The target is an immunoglobulin domain-containing protein from damselfishes (Pomacentridae): SLHLPQFLLQPSVLLQLLDGNAGLLNSNLGLHTGMEGENITVTCSFSVSGHRKFFCREKCEEGNILIETTEDAAENGRYSIKYEDKPFPSDNYLHVSIKQLKKSDSGWYRCALDRSFLPSSSWDFEIAVKEGEFLSFFLCF

The starting binder was an antibody Fv: VH: EVQLQESGPSLVKPSQTLSLTCSVTGVSITRIDLNWIRKFPGNKFEYMGYISNNGYTNYNPSLKSRISFTRDTSKNQFYLKLNSVTTEDTATYYCAILEEMIWGAGTTVTVSS VL: DVVMTQSPVSLPVSLGDQASISCRSSQSLVFSDGNTFLHWFLQKPGQSPKLLIYKASNRYSGVPDRFSGSGSGTDFTFKISRVEAEDLGVYFCFQTYTTPVTFGGGTKLEIK

Backbone model:
């Protein structure tokens, strides 16, 4: 059996140990489901700090960046980001949000911490947007 | 301006524990990752490990049985302890913020009888 | 650990000459974003390391244009186009691609 000290049970540290390299792997946070018209927030955990924060559609390349900031919080239209650093054993958290979800928001996204002289740390995740119950209501009449 | 300054004994006897302090000004150590790096005589550098902004530690496997990092966020200080030193631990010790490539001035420690 | 092999160990030059230093890594230093995490610094006696080149080829802020870096993958070159007296010291390559961070053995640039 695996015997890990309690302080190694941070979500991002455990995933990094299983992958073998801290901060070198692009990891997957899975599927996040939201309802059309609602807001969604996805939380990305990091065991390291980073100066520049990214929220991207798919990859963080020109044209795909929804938010890029050096501040702890930023908004761009329906998109927002909030960064929290917390004492161990917690991780640092990057909260990324989309307001007023549309069906076209379905797809893959990336949250990332860029570090000038060290490899970036990032997570990929999928958002699936379902049709809202509000539309069903109107169709009854 | 961010500055790092190492301090501690210049002479330590074999088998003792080496204790060093990195004092940080210009930024809270709760916002940055901090590293210890040492340079041996003969221009050989060795990375010792880091402590993250939130207190997670990562050590070079070559030192893992002998090394520990701690910090005091109220004093903005980062500490190194290296147990059971030998003459092979004689080196100049640096603390660093590698994300910004900021190094301290270094402190030279000699391990000798 | 990534082994960094640097040559030559000593490089005597005349002022105004070009200097060239080689660094080789035991594995690729290219990250998935295309960046190469190989860097060069200068250390003079009694001083902290001074970063010169980062990510293989980018000059750090304030570094004169006579300094350059090139290469990718595992083979890297650092050059000084016209050596000046203030360039003397020991040059190191190092990688931050993965932990532990590892360093070349250094090249002492000295006047003939």
């Amino acid at each position: 059996s695996l015997h890990l000290p309690q302080f190694l049970l941070q979500p991002s540290v455990l995933l990094q140990l299983l992958d073998g390299n801290a901060g070198l792997l692009n990891s997957n946070l899975g599927l996040h489901t939201g309802m059309e018209g609602e807001n969604i927030t996805v939380t990305c955990s990091f065991s390291v700090s980073g100066h520049r924060k990214f929220f991207c559609r798919e990859k963080c390349e020109e044209g795909n960046i929804l938010i890029e900031t050096t501040e702890d919080a930023a908004e761009n239209g329906r998109y927002s980001i909030k960064y929290e650093d917390k004492p161990f054993p917690s991780d640092n958290y990057l909260h990324v949000s989309i307001k007023q979800l549309k069906k076209s928001d379905s797809g893959w996204y990336r949250c990332a911490l860029d570090r000038s002289f060290l490899p970036s740390s990032s997570w990929d995740f999928e958002i699936a947007v379902k049709e809202g119950e509000f539309l069903s209501f109107f169709l009854c009449f | 301006e961010v500055q790092l300054q190492e301090s501690g004994p210049s002479l330590v006897k074999p088998s003792q524990t080496l204790s060093l302090t990195c004092s940080v000004t210009g930024v809270s150590i709760t916002r940055i990752d901090l590293n210890w790096i040492r340079k041996f005589p003969g221009n050989k550098f060795e990375y010792m490990g880091y402590i993250s902004n939130n207190g997670y530690t990562n050590y070079n496997p070559s030192l893992k049985s002998r090394i520990s990092f701690t910090r005091d966020t109220s004093k903005n200080q980062f500490y190194l302890k290296l147990n059971s030193v030998t003459t092979e631990d004689t080196a100049t010790y640096y603390c660093a913020i590698l994300e910004e490539m900021i190094w301290g001035a270094g402190t030279t420690v000699t391990v000798s009888s | 650990d990534v082994v960094m092999t640097q040559s030559p160990v000593s490089l005597p030059v005349s002022l105004g000459d070009q200097a060239s230093i080689s660094c080789r890594s035991s594995q690729s230093l290219v990250f998935s974003d295309g960046n190469t995490f190989l860097h060069w610094f200068l250390q003079k006696p009694g001083q902290s390391p001074k970063l010169l080149i980062y990510k293989a080829s980018n000059r750090y802020s304030g570094v004169p244009d006579r300094f350059s870096g090139s290469g990718s993958g595992t083979d890297f070159t650092f050059k000084i186009s016209r050596v000046e007296a203030e360039d003397l010291g020991v040059y190191f390559c190092f990688q931050t691609y993965t932990t532990p961070v590892t360093f070349g053995g250094g090249t002492k640039l000295e006047i003939k």

Binder residues carry H: (heavy) or L: (light) and are numbered sequentially along each chain; target residues have no prefix. At the starting site, the heavy chain met the stretch around S49, the acidic D72 and D85, and the loop around F88. The light chain gathered around the hydrophobic run F117, L118 and P119. All structures and binding changes here were computed, and none was confirmed by measurement.

## Variant 1

H:Y50L and L:D33Y replaced residues that grazed V48 and S120, respectively. Once both swaps were made, the predicted interaction was badly undermined. No reliable pose emerged to show which was responsible.

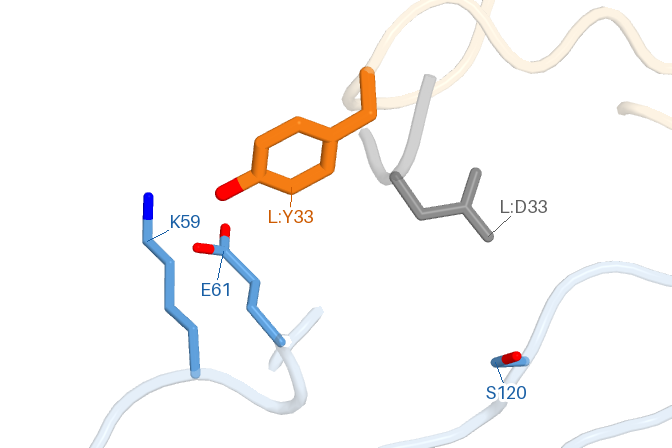
L:D33Y overlaid on the earlier pose near K59, E61 and S120, with the old side chain gray, the new one orange and target residues blue. Throughout, dashed lines are the polar contacts of just the one model drawn; the text counts only contacts that most of the models share.

## Variant 2

H:N53H changed an asparagine that lay against S49 and hydrogen-bonded to N92; H:E99S changed a glutamate that bonded to the H51 backbone and touched R115. Adding the pair was expected to weaken binding. The binder's placement was uncertain, leaving the cause open.

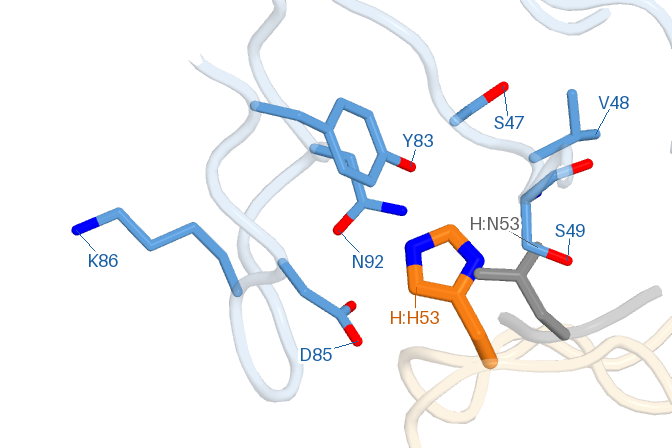
H:N53H near S49 and N92.

## Variant 3

H:Y50W alone enlarged the CDR-H2 ring that skimmed V48. Against the target, this variant was predicted to perform worse than the running best, still the starting design. There was no dependable pose to explain why.

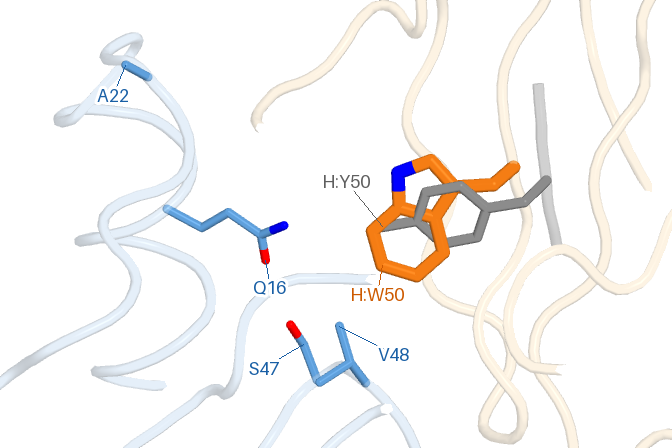
H:Y50W near S47 and V48.

## Variant 4

H:T57L altered a position without lasting target contact, while H:E99M replaced the CDR-H3 glutamate beside H51 and R115. In a word, the prediction was better, and both swaps were kept.

H:M99 rested against G50 and R115, while H:L57 still made no stable contact. H:D33 gained a salt bridge to R115 and H:Y50 settled against V48, though H:Y56 left F88. Methionine may have suited the nonpolar stem of R115 while freeing its charge for H:D33, but neither swap was tested alone.

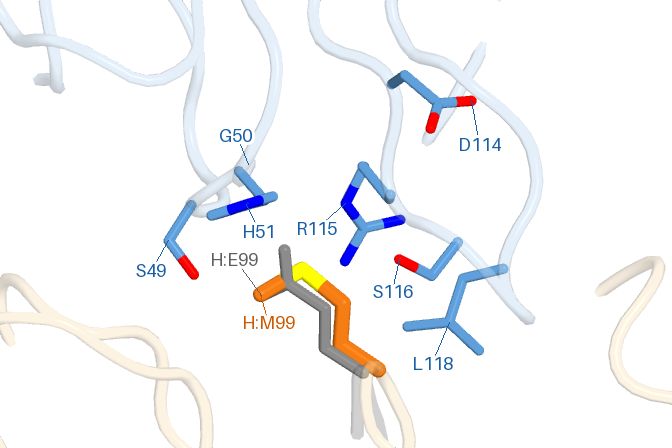
H:E99M near G50, H51 and R115.

## Variant 5

H:D33G removed an aspartate bonded to S49 and R115, H:Y50W enlarged the ring on V48, and H:S52W replaced a serine bonded to the S47 backbone. Scoring suggested much poorer binding than the running best, and gave no trustworthy pose. Lost polar bonds and crowding by two tryptophans were both plausible causes.

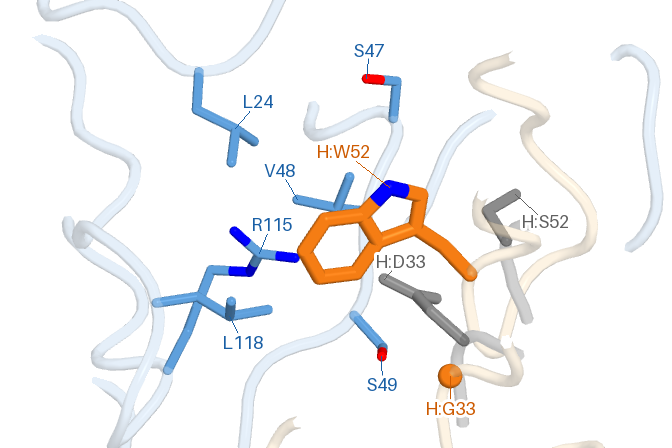
H:S52W and H:D33G overlaid on the earlier pose near S47, S49 and R115.

## Variant 6

H:N54D put a charge on a residue that touched P87 and bonded to the F88 and S90 backbones; L:Y97W enlarged one that brushed P119. Carrying both, the binder was severely impaired in predicted binding and could not be placed confidently. Aspartate cannot donate hydrogen bonds as asparagine's side chain does, which may have contributed.

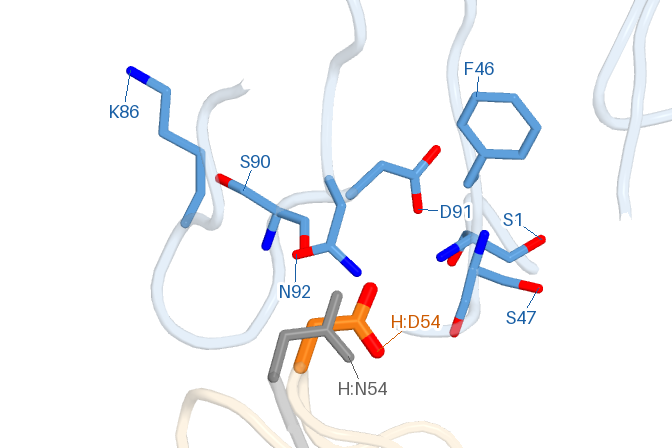
H:N54D near K86, S90, D91 and N92.

## Variant 7

H:Y56F removed the hydroxyl from a CDR-H2 ring then lying against F7 and Q10. Once it was made, the modelled interaction was strengthened, and this became the running best.

The ring now contacted S47, F88 and S90. Without a hydroxyl needing water or a bonding partner, it probably nestled more easily against the F88 loop.

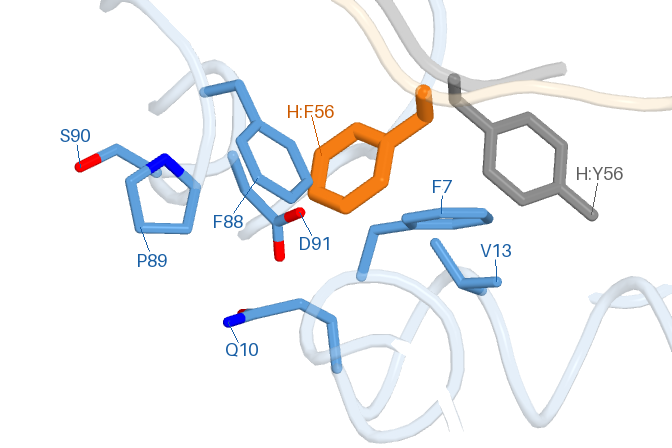
H:Y56F near F7, Q10, F88 and S90.

## Variant 8

H:R31I replaced an arginine that formed salt bridges with D72 and D85, despite the nearby positive K53. L:F31G removed a ring touching N21 and P119. Adding these swaps was expected to make binding much weaker.

The isoleucine only grazed S49, and the glycine held no lasting contact. Losing charge pairing, ring packing or both likely explained the drop.

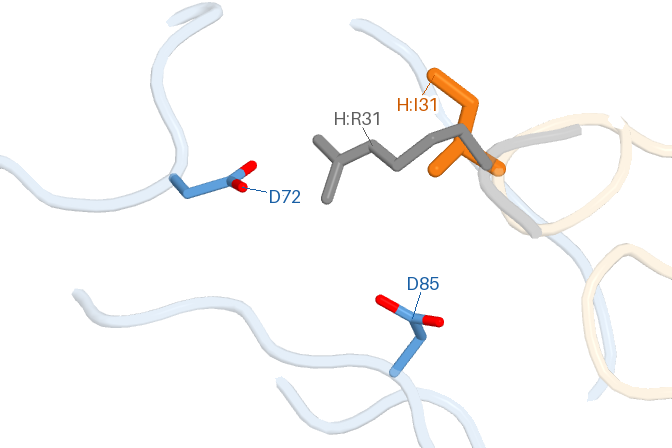
H:R31I near D72 and D85.

## Variant 9

L:T96V, L:Y97L and L:V101L changed CDR-L3. The threonine had touched L118 and bonded to the F117 backbone, the tyrosine had brushed N21 and P119, and the valine had no consistent target partner. This variant was predicted to outperform the running best, and all three swaps were kept.

L:V96 retained the L118 contact without the hydrogen bond, L:L97 made a backbone-to-backbone bond with A22, and L:L101 remained unengaged. Contacts also rearranged around H:N54 and H:F56, so the gain may have come from the overall fit.

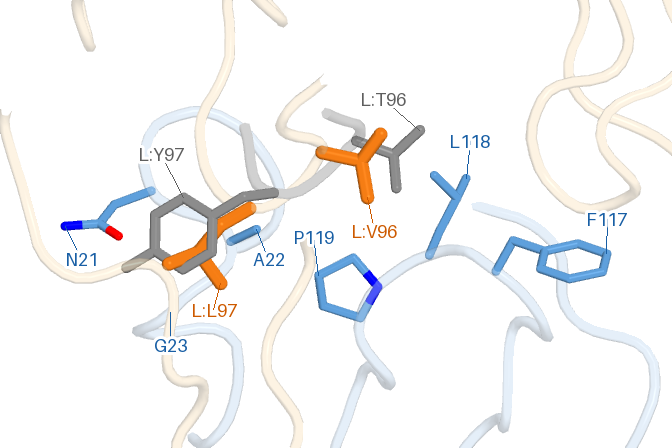
L:T96V and L:Y97L near A22, F117, L118 and P119.

## Variant 10

H:D33Q lengthened and neutralized the aspartate engaging V48, S49 and R115; H:F56T removed the ring on F88, P89 and S90. Summed up briefly, the prediction was far worse.

The binder shifted, with H:Q33 only skimming L18, V48 and L118 and H:T56 losing steady contact. Two footholds had apparently gone at once.

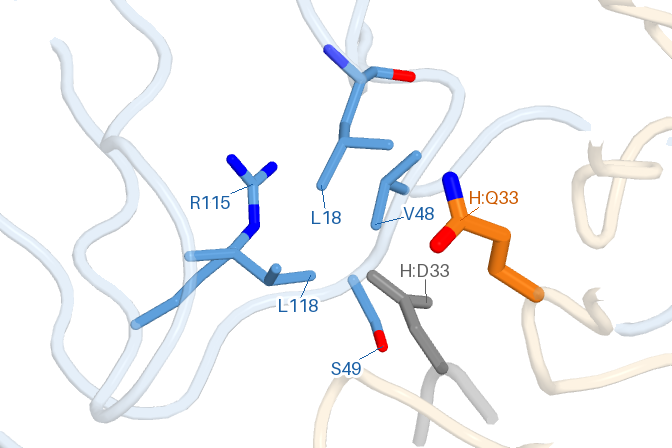
H:D33Q near V48, S49 and R115.

## Variant 11

H:I32R changed a residue at the fringe of S49, and H:Y50W enlarged the ring resting on V48. Scoring suggested better binding, and both swaps entered the running best.

H:R32 still only brushed S49, H:W50 still lay against V48, and H:D33 lost its V48 contact. These contacts did not explain the gain. Since H:Y50W had fared worse in the starting design, its effect seemed to depend on the surrounding sequence.

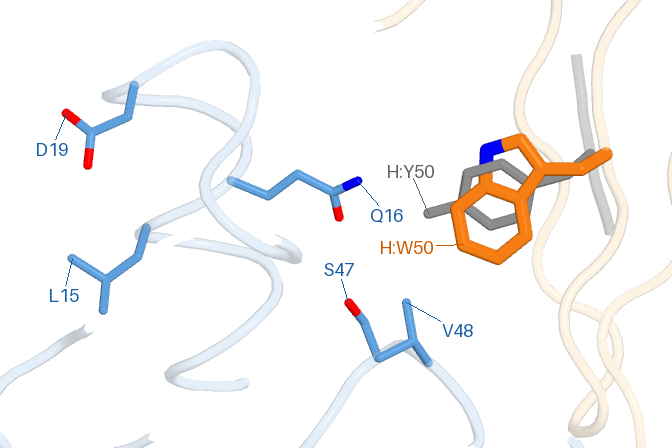
H:Y50W near Q16, S47 and V48.

## Variant 12

H:N53H replaced the asparagine at S49 and N92, H:F56Y restored the hydroxyl beside the F88 loop, and L:T98V changed a residue without stable contact. Carrying these, the binder was greatly impaired in modelled binding.

H:H53 added contacts with V48 and the S49 backbone, but neighbouring H:N54 lost its bonds to K86 and N92. H:Y56 traded its packing for a bond to the P89 backbone, and L:V98 stayed unengaged. The new contacts were probably worth less than those they displaced.

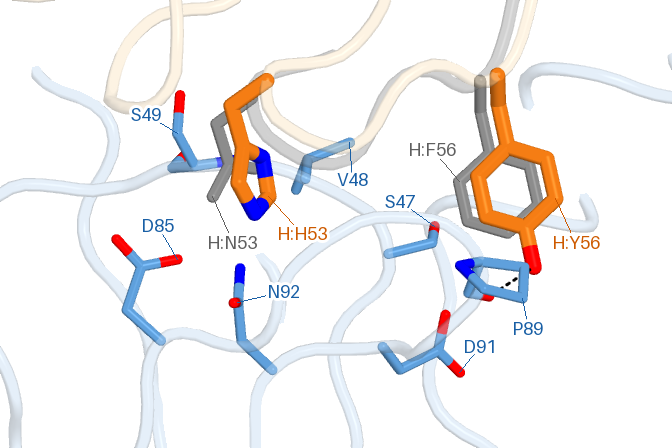
H:N53H and H:F56Y near S49, P89 and N92.

## Variant 13

H:L98G removed a side chain lying against L118, and L:Y60T shrank one against F117. Once both were made, the computed interaction was sharply undermined.

Both replacements barely reached that loop, and H:M99 lost a backbone bond to F117. The smaller residues likely left this hydrophobic patch poorly covered.

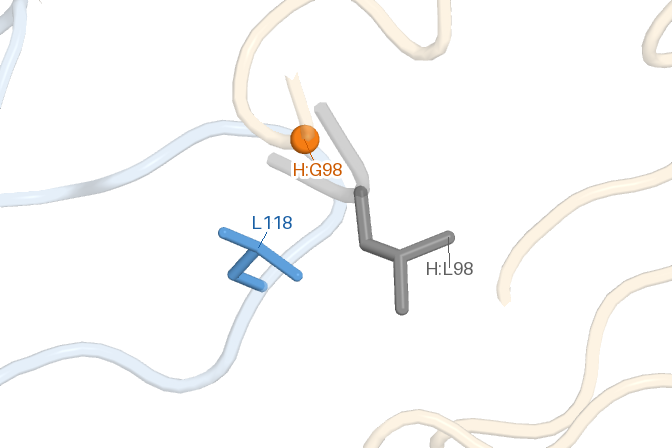
H:L98G beside L118.

## Variant 14

H:T30V changed a residue grazing D85, H:N54Y replaced the asparagine bonded to K86, F88 and N92, and L:K55Y replaced a lysine bonded to the S116 backbone. Adding all three was expected to weaken binding greatly. No convincing pose resulted, so disruption of those bonds by bulky rings remained a guess.

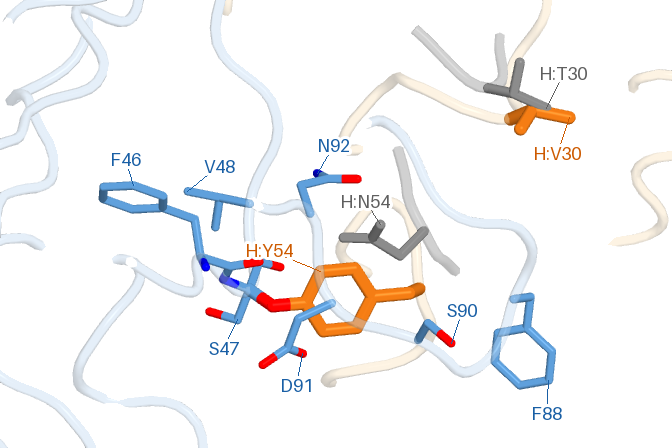
H:N54Y and H:T30V with F88, D91 and N92.

## Variant 15

L:F37L alone replaced a CDR-L1 ring spanning F117, L118 and P119. Against the target, it was predicted to perform far worse than the running best.

Leucine reached only P119. Hydrophobicity alone was apparently insufficient without the ring's broad face.

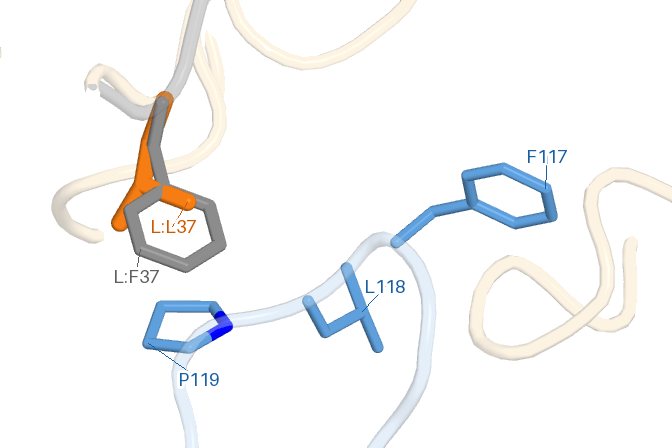
L:F37L beside F117, L118 and P119.

## Variant 16

H:W50Y returned the tryptophan on V48 to tyrosine. In a word, the prediction was worse.

Tyrosine still contacted V48, but H:N54 exchanged its N92 bond for contacts with P87 and S90, and H:F56 lost P89. In this background, tryptophan may have helped position the rest of CDR-H2.

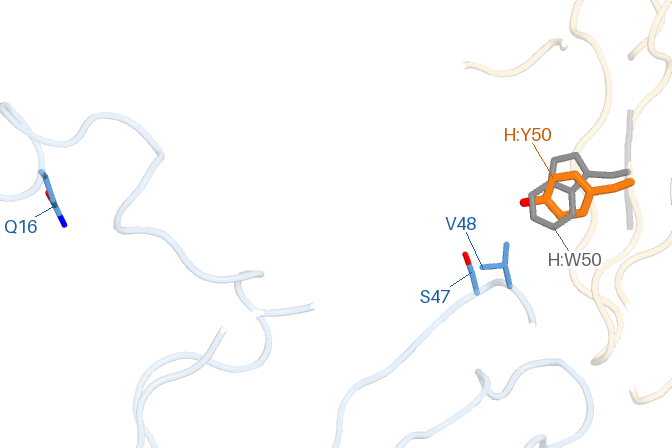
H:W50Y near Q16, S47 and V48.

## The resulting design

The overall best was variant 11, predicted to bind far better than the start, with a confidently modelled interface. It carried H:I32R, H:Y50W, H:Y56F, H:T57L, H:E99M, L:T96V, L:Y97L and L:V101L.

Its sequence was: VH: EVQLQESGPSLVKPSQTLSLTCSVTGVSITRRDLNWIRKFPGNKFEYMGWISNNGFLNYNPSLKSRISFTRDTSKNQFYLKLNSVTTEDTATYYCAILMEMIWGAGTTVTVSS VL: DVVMTQSPVSLPVSLGDQASISCRSSQSLVFSDGNTFLHWFLQKPGQSPKLLIYKASNRYSGVPDRFSGSGSGTDFTFKISRVEAEDLGVYFCFQVLTTPLTFGGGTKLEIK

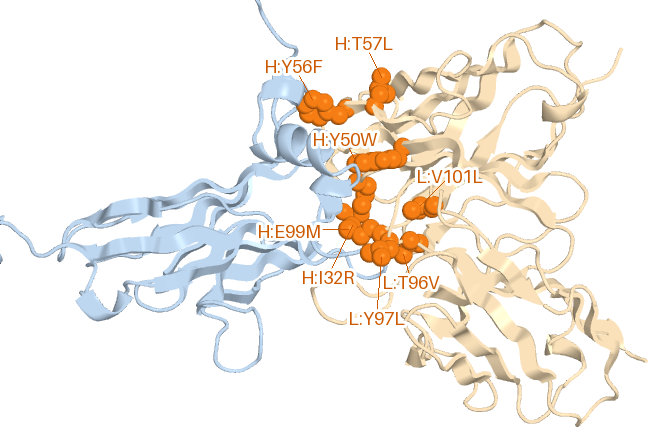
The final complex, with the target pale blue, the binder pale orange and side chains that differ from the start as orange spheres.

The predictions favored broad hydrophobic cover over F117, L118 and P119, most clearly an aromatic ring at L:37. L:F31, L:L51, L:Y54, L:Y60, L:V96, H:L98 and H:M101 completed that cover, with H:M99 alongside at G50 and R115. They also favored phenylalanine over tyrosine at H:56, against the F88 loop, and tryptophan at H:50, against V48, though only after other swaps were in place.

On the polar side, the favored designs kept positive H:R31 facing D72 and D85, and compact hydrogen-bonding residues at H:D33, H:N53 and H:N54 facing S49, N92 and nearby backbone. These were changed only in combinations, so their individual importance is less certain. The predictions argued against shrinking the hydrophobic cover, removing those charges, or putting bulkier side chains into the polar network.